Editing an antibody Fv against a SarA/Rot family regulator

The target is a SarA/Rot family transcriptional regulator from Staphylococcus pseudintermedius: MYTEIKKKYSLTYEELFILTFILEHQQETYNVKDIIRSSKFKPYYITKAMQKLKDFGFLTKKRNEQDERTVIIEVSKEQYEKIASLFNEIETLL

The starting Fv, numbered sequentially along each chain, is: VH: EVQLVESGGGLVQPGGSLRLSCAASGFTFAYFSMSWVRQAPGKGPEWVANINQGSTKTHYVDSVKGRFTISRDNAKNSLYLQMNSLRAEDTAVYYCARGFLFFALFRYWGQGTLVTVSS VL: DIQMTQSPSSLSASVGDRVTVTCRASEFIGNFHNWYQQKPGKAPKVLIYAASYLKSGVPSRFSGSGSGTDFTLTISSLQPEDFATYYCQQSYRRPLTFGQGTKLEIK

Modelled complex:
């Protein structure tokens, strides 16, 4: 099942977890460190996943001008709908 | 803040029908698939049915196929389970649950509604 | 269907004890495995997802381990509020299935 989803969507477990975290919290912005803390995944995996999700158009990354060590992401209404549609499709395959 | 409230349970004879409802609040209901999970007395939970966000796919455990129908109304933030041809083995507390089937995380459950099927 | 078998079915323990509950899947399920706690009259509550990740707000005395077919829930120092029934559940494929439960009782 995970293999089929990875093959069809090119998304890893960590990338899917990040998307579910976002969809459940419904915020316009997120601090990436909060996502890392919630997931208990190694920061490297979350950072790699965030870049890929940005490249796929699910979110936008923004540097925190006040603290360069923190990464802020933004999720628009259109991006929320894209994420929800993705999970609708994935759950159809399940 | 997330709340799921089931209703519609009761006592019914074998062969009878009931319709369960679940009122959802505190989240964007249309973004999530929804499930019914039941738990017979003294037993573990049993996943019963799932409906995707747009109501284009439904899934059922084999024991209820053809007898139960899951549906939802996103404008009313409501989930339903129509139960027909009820049997004694359908006796259980029925829970409305929110989660992603990929992770199978039923993070939010209602309080449950009791369905008793007895002569 | 994937059958989930828990062991033991019941367990008596004292406050402060280390407790271990096991769960075996009838097929390979990777890390698509969750643990739930249920108290009488209440719905189940997620403790651990993806075999080993604590849900936010769950005390650190709870831990999960395992992959493939064999999974373990451990409570490192049992507290009075931990007396409950524990269920494992697979999320690998439909139908989603739960174990029959392990009832943890005060000794």
């Amino acid at each position: 099942m995970y293999t089929e989803i990875k093959k069809k969507y090119s998304l890893t477990y960590e990338e899917l977890f990040i998307l579910t975290f976002i969809l459940e919290h419904q915020q316009e912005t997120y601090n990436v460190k909060d996502i890392i803390r919630s997931s208990k995944f190694k920061p490297y995996y979350i950072t790699k996943a965030m870049q890929k999700l940005k490249d796929f158009g699910f979110l936008t990354k923004k540097r925190n001008e006040q603290d360069e060590r923190t990464v802020i992401i933004e999720v628009s209404k259109e991006q929320y709908e894209k994420i929800a549609s993705l999970f609708n499709e994935i759950e159809t395959l399940l | 803040e997330v709340q799921l409230v089931e209703s519609g349970g009761g006592l019914v004879q074998p062969g009878g029908s009931l319709r369960l409802s679940c009122a959802a609040s505190g989240f964007t209901f249309a973004y999530f698939s929804m499930s019914w999970v039941r738990q017979a007395p003294g037993k573990g939970p049993e996943w019963v049915a799932n409906i995707n966000q747009g109501s284009t796919k439904t899934h059922y455990v084999d024991s209820v196929k053809g007898r139960f129908t899951i549906s939802r109304d996103n404008a009313k933030n409501s989930l339903y389970l129509q139960m027909n041809s009820l049997r004694a083995e359908d006796t259980a507390v029925y829970y409305c649950a929110r989660g992603f089937l990929f992770f199978a995380l039923f993070r939010y459950w209602g309080q449950g509604t009791l369905v008793t099927v007895s002569s | 269907d994937i059958q989930m078998t828990q062991s033991p079915s019941s367990l008596s323990a004292s406050v402060g004890d280390r407790v271990t509950v096991t769960c075996r899947a009838s097929e390979f399920i990777g890390n698509f495995h969750n643990w739930y706690q249920q108290k009488p009259g209440k719905a189940p509550k997620v403790l651990i997802y993806a075999a080993s990740y604590l849900k936010s707000g769950v005390p650190s005395r709870f831990s999960g381990s395992g992959s493939g077919t064999d999974f373990t829930l451990t409570i490192s120092s049992l507290q009075p509020e931990d007396f409950a029934t524990y269920y494992c559940q697979q999320s690998y494929r439909r139908p989603l299935t739960f174990g029959q439960g392990t009832k943890l009782e005060i000794k």

Every structure and change in binding described here is a prediction, not a measurement.

1. Heavy Y31->F with heavy R107->K is predicted to be unfavorable for binding. Heavy F31 in CDR-H1 still rests against target L23, Q26, Y80 and A84, and heavy K107 in CDR-H3 keeps the salt bridge to target E24. Nearby, heavy F103 loses target T20. The missing hydroxyl or guanidinium may matter, but the contacts explain little, and the starting design remains the parent.

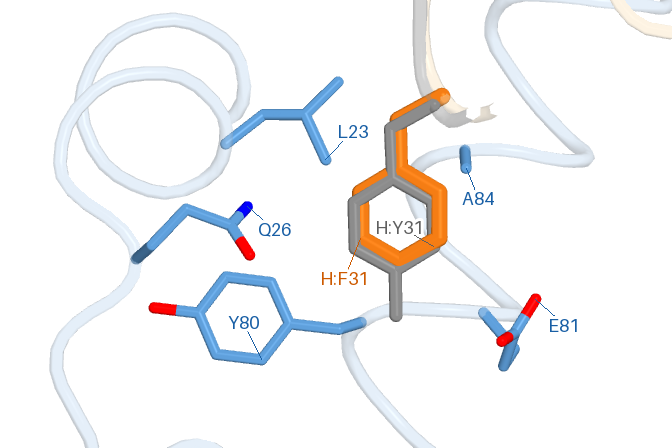
Heavy Y31->F beside target L23, Q26, Y80 and A84, with the old side chain gray, the new one orange and target residues blue. Only one of the repeated predictions is pictured each time, with dashes for its possible hydrogen bonds; only those that persist from model to model count as bonds in the text.

2. After heavy F32->R and light Y92->W, the binder is expected to show a large loss in affinity relative to the parent. Heavy F32 lies against target L23 and E24, while light Y92 in CDR-L3 only grazes target M1. The mutant cannot be placed reliably. Arginine may cover the leucine poorly despite the neighboring acid, though the bulkier tryptophan could also contribute.

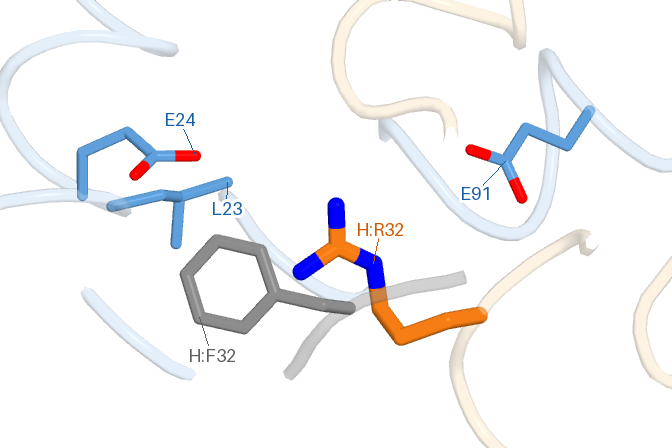
Heavy F32->R near target L23, E24 and E91.

3. Our model suggests that light F32->W with light Y49->V hinders recognition of the target. The enlarged ring at light 32, in CDR-L1, trades target Y13 for Y2. At framework position light 49, valine is apparently too short to reach target F17 as tyrosine does. Two aromatic pairings disappear together, and either could account for the loss.

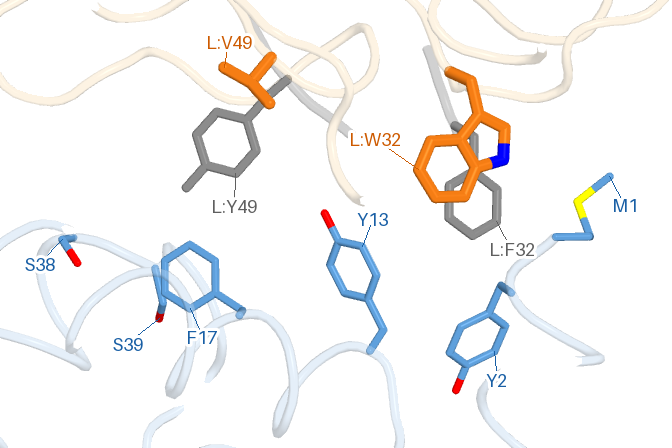
Light F32->W and Y49->V near target Y2, Y13 and F17.

4. Heavy Y31->N and heavy L101->F are evaluated together, and the mutant is predicted to bind more loosely than the parent. Heavy N31 retains only target A84 from the patch that tyrosine covers. In CDR-H3, heavy F101 keeps target E91 and L94 and adds M1, but loses the backbone hydrogen bond to E91. Heavy F102 gains target F87 as heavy F100 loses it, and heavy F32 leaves target E24. Reduced coverage at heavy 31 is one plausible cause.

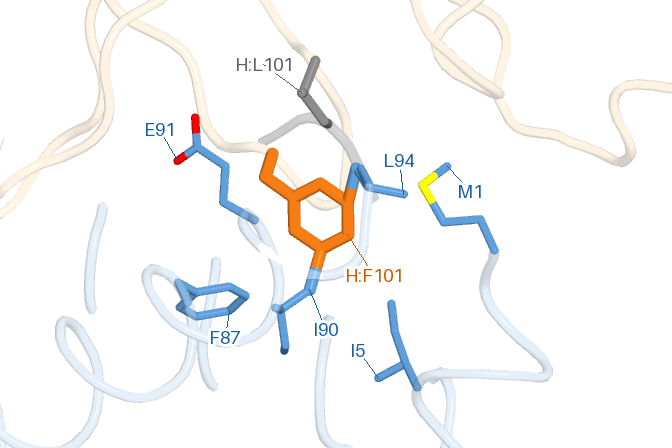
Heavy L101->F near target M1, E91 and L94.

5. Due to heavy F102->E and light Y92->V, the modelled interaction is severely undermined. In the parent, heavy F102 in CDR-H3 sits among target Y2, I5 and L16, while light Y92 hardly reaches target M1. No dependable pose emerges for the mutant. A carboxylate in such greasy surroundings would give up water without gaining a partner, making the glutamate the likelier culprit.

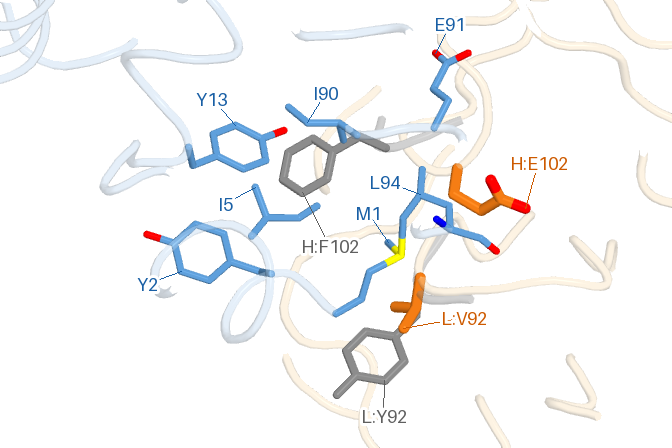
Heavy F102->E and light Y92->V, laid onto the parent's pose, near target M1, Y2 and I5.

6. Heavy G54->N with light Y92->V is predicted to be about neutral for binding, and the parent stays. Heavy 54 in CDR-H2 only brushes target N88 before and after, as light 92 does target M1. Valine is tolerated here, which strengthens the suspicion that heavy E102 causes the loss in mutant 5.

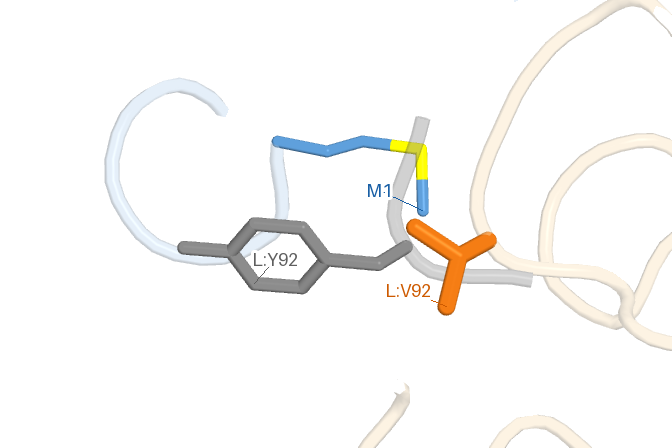
Light Y92->V near target M1.

7. After heavy F102->D and light A50->V, predicted affinity falls far below the parent's. Again an acid replaces the ring that lies among target Y2, I5 and L16, and again the complex has no reliable structure. Light A50 in CDR-L2 only skims target Y13. Valine could crowd that spot, but the parallel with mutant 5 points toward heavy 102 needing a nonpolar side chain.

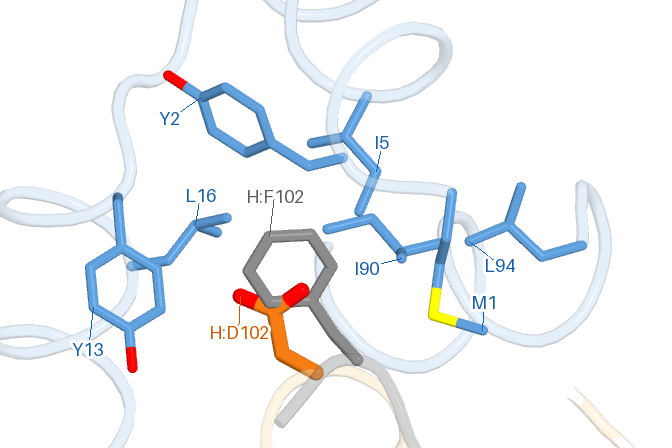
Heavy F102->D near target Y2, I5 and L16.

8. Our model suggests that heavy Y31->R with heavy K57->L greatly hinders recognition. These edits replace the ring against target L23, Q26, Y80 and A84 and the CDR-H2 lysine against target T92. The mutant's placement is too uncertain to read new contacts. Phenylalanine, asparagine and arginine at heavy 31 all appear in weaker mutants, suggesting that tyrosine suits this partly polar patch, though each comes with a second edit.

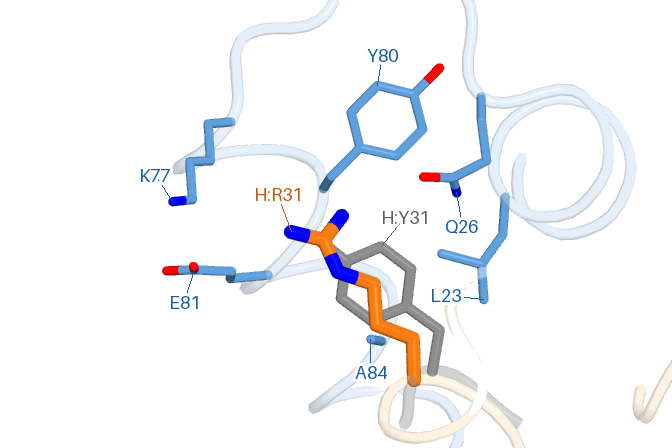
Heavy Y31->R, laid onto the parent's pose, near target L23, Q26, Y80 and A84.

9. Light N31->I is evaluated alone, and the mutant is computed to be a looser binder than the parent. In CDR-L1, isoleucine presses against target Y13, which asparagine scarcely meets. Heavy N50 gains a hydrogen bond to target E91, and light Y92 settles against target M1. However, heavy F32 loses target E24 and heavy F100 loses target F87, as in mutant 4. Better local packing may come at the price of shifting the heavy chain.

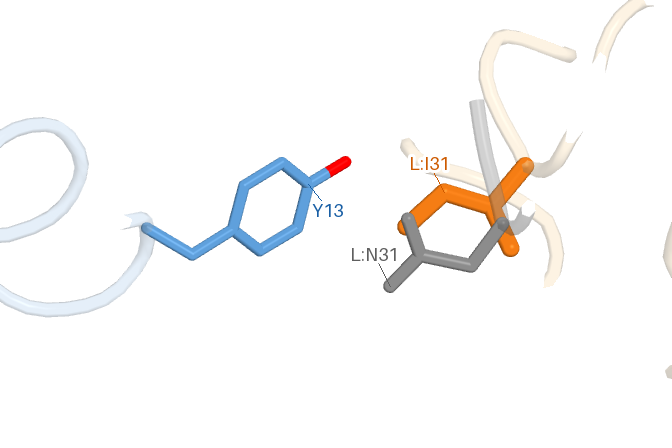
Light N31->I beside target Y13.

10. Due to heavy Y108->R and light S52->D, the modelled interaction is reinforced, and this mutant becomes the parent. Neither heavy 108 in CDR-H3 nor light 52 in CDR-L2 holds a steady contact with the target before or after. The only addition is heavy F102 against target L94. Longer-range electrostatics or altered loop shape might contribute, but the contacts do not settle the cause.

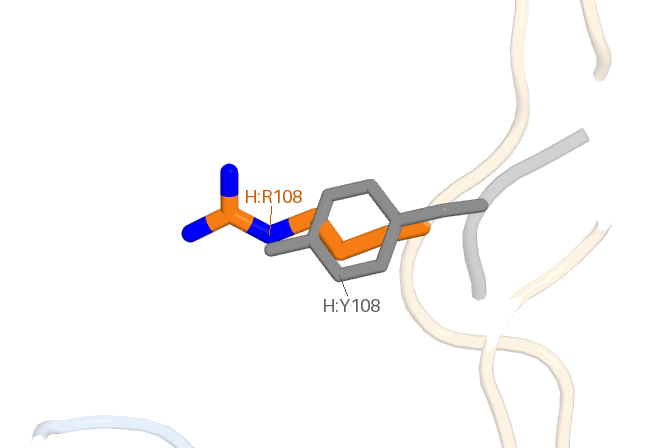
Heavy Y108->R, with no target residue close enough to draw.

11. Heavy F100->L with light R94->F is predicted to be favorable for binding, and both edits carry forward. Heavy L100 in CDR-H3 keeps target T20, L23 and F87 while releasing E91. Light F94 in CDR-L3 packs against target L94, which arginine hardly touches, a sensible nonpolar match. Heavy N50 now hydrogen-bonds to target E91, while heavy N52 leans on E91 and bonds to the target N88 backbone. These gains seem to outweigh the lost hydrogen bonds from heavy T28 to target Q26 and heavy L101 to target E91, and heavy F102's release of target L94. Neither edit can be credited alone.

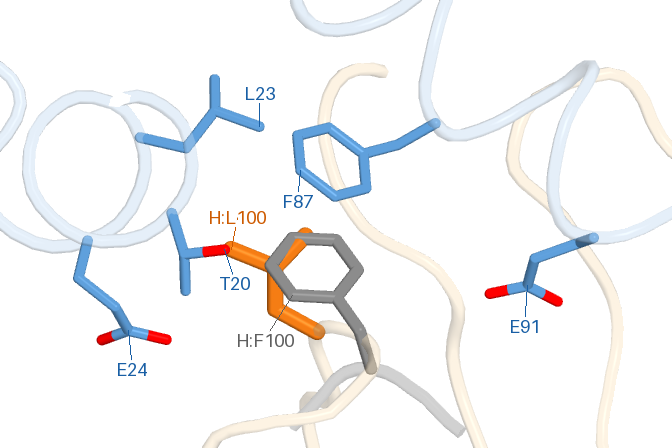
Heavy F100->L near target T20, L23, F87 and E91.

12. After light L96->W, the binder is expected to gain affinity, making it the new parent. Neither side chain at this CDR-L3 position steadily touches the target. Heavy R107 even loses its salt bridge to target E24, and light Y53 leaves target S38, so the contacts do not explain the gain. Light 96 commonly faces the heavy chain, where a larger ring might brace the binding loops.

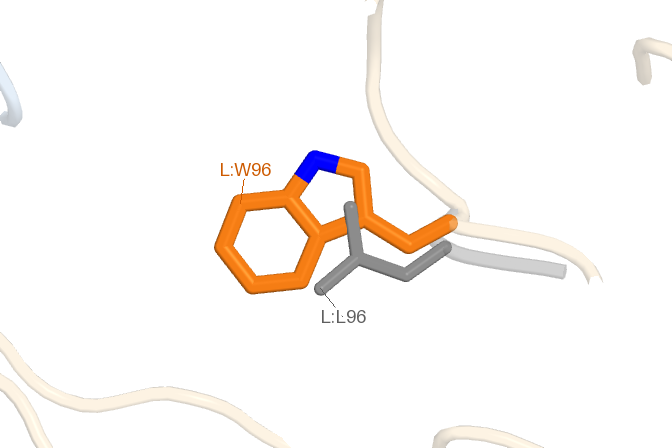
Light L96->W, with no target residue close enough to draw.

13. Our model suggests that light Y92->N has little effect on recognition, so the parent keeps its tyrosine. Both side chains merely graze target M1. As with valine in mutant 6, removing the ring seems to cost little at this peripheral position.

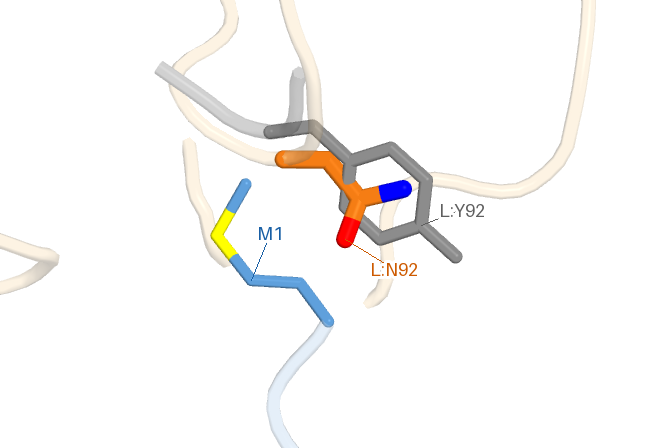
Light Y92->N near target M1.

14. Heavy Q53->R and light Y92->N are evaluated together, and the mutant is predicted to bind far more loosely than the parent. In CDR-H2, heavy R53 still touches target N88 and adds a salt bridge to E81, a hydrogen bond to S85 and packing with A84. Yet hydrogen bonds to target N88 involving a backbone disappear at heavy 52, 53 and 54. Heavy N52 shifts its packing from target E91 to N88. On the light chain, N92 brushes target M1 and L94, F32 gains target M1 and Y53 gains target F41. Mutant 13 makes the arginine the main suspect.

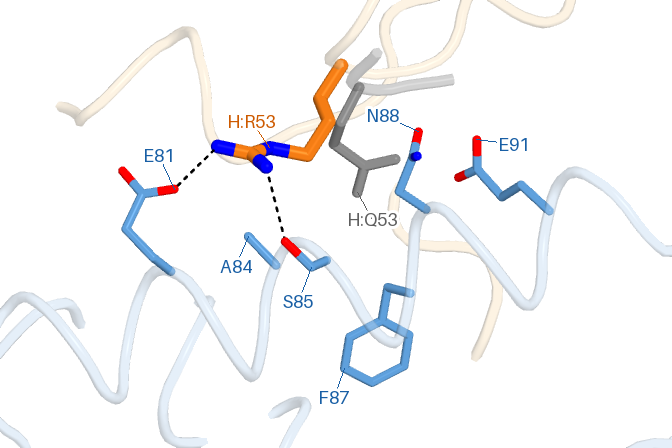
Heavy Q53->R near target E81, A84, S85 and N88.

15. Due to heavy Q53->R alone, the modelled interaction is severely undermined, and the parent is retained. Arginine again reaches target E81, A84 and S85, and the same hydrogen bonds between heavy 52 to 54 and target N88 vanish. This edit is therefore sufficient for the large loss. Reaching for an exposed salt bridge probably pulls the loop away from a more valuable close fit.

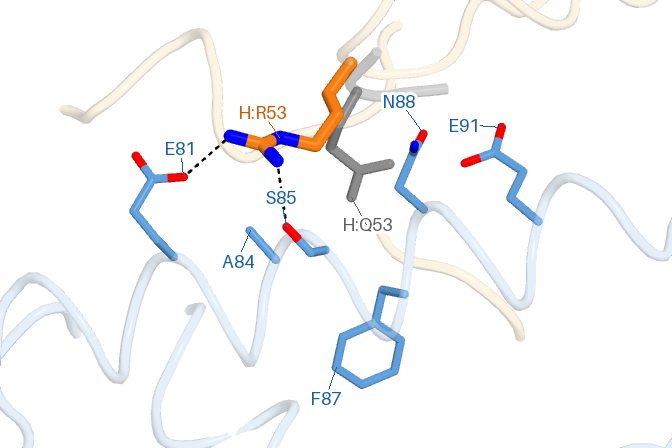
Heavy Q53->R beside target E81, A84, S85 and N88.

The best design is mutant 12, which carries heavy F100->L and Y108->R and light S52->D, R94->F and L96->W. It has a confidently modelled interface and is predicted to bind far better than the start.

Its sequence is: VH: EVQLVESGGGLVQPGGSLRLSCAASGFTFAYFSMSWVRQAPGKGPEWVANINQGSTKTHYVDSVKGRFTISRDNAKNSLYLQMNSLRAEDTAVYYCARGLLFFALFRRWGQGTLVTVSS VL: DIQMTQSPSSLSASVGDRVTVTCRASEFIGNFHNWYQQKPGKAPKVLIYAADYLKSGVPSRFSGSGSGTDFTLTISSLQPEDFATYYCQQSYRFPWTFGQGTKLEIK

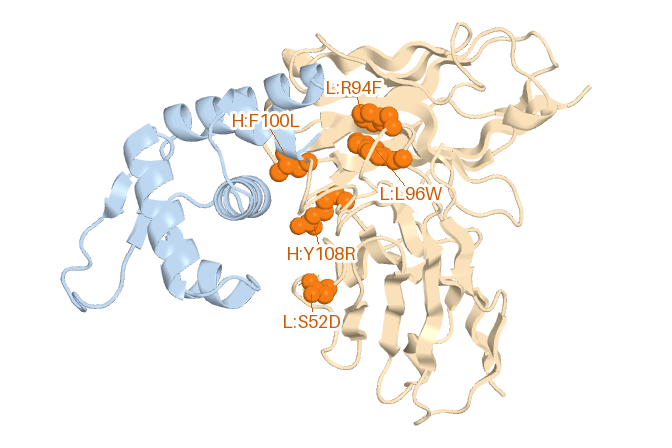
The whole final complex, with the target pale blue, the binder pale orange and side chains that differ from the start as orange spheres.

For this target, the predictions favor a nonpolar CDR-H3 surrounded by aromatic and hydrogen-bonding residues. Heavy L100, L101, F102 and F103 cover target I5, Y13, L16, F17, T20, L23, F87, I90 and L94. Heavy Y31 and F32 add rings around target L23, and light F94 meets target L94. Light N31 and F32 hold target Y13, while light Y53 lies against target F17 and K40, the latter also touched by light D52.

The polar part of the modelled interface calls for compact side chains. Heavy S33 and N50 hydrogen-bond to target E91, heavy N52, Q53 and G54 grip target N88, and heavy R98 supplies a positive charge for target E24. Away from the contact surface, tryptophan is favored at light 96, while light 92 tolerates smaller residues.

The predictions argue most directly against arginine at heavy 53 and isoleucine at light 31, both of which add contacts yet disturb others. On the evidence of paired edits, they also discourage acids at heavy 102, arginine at heavy 32, replacing heavy Y31, and changing light F32 and Y49 together.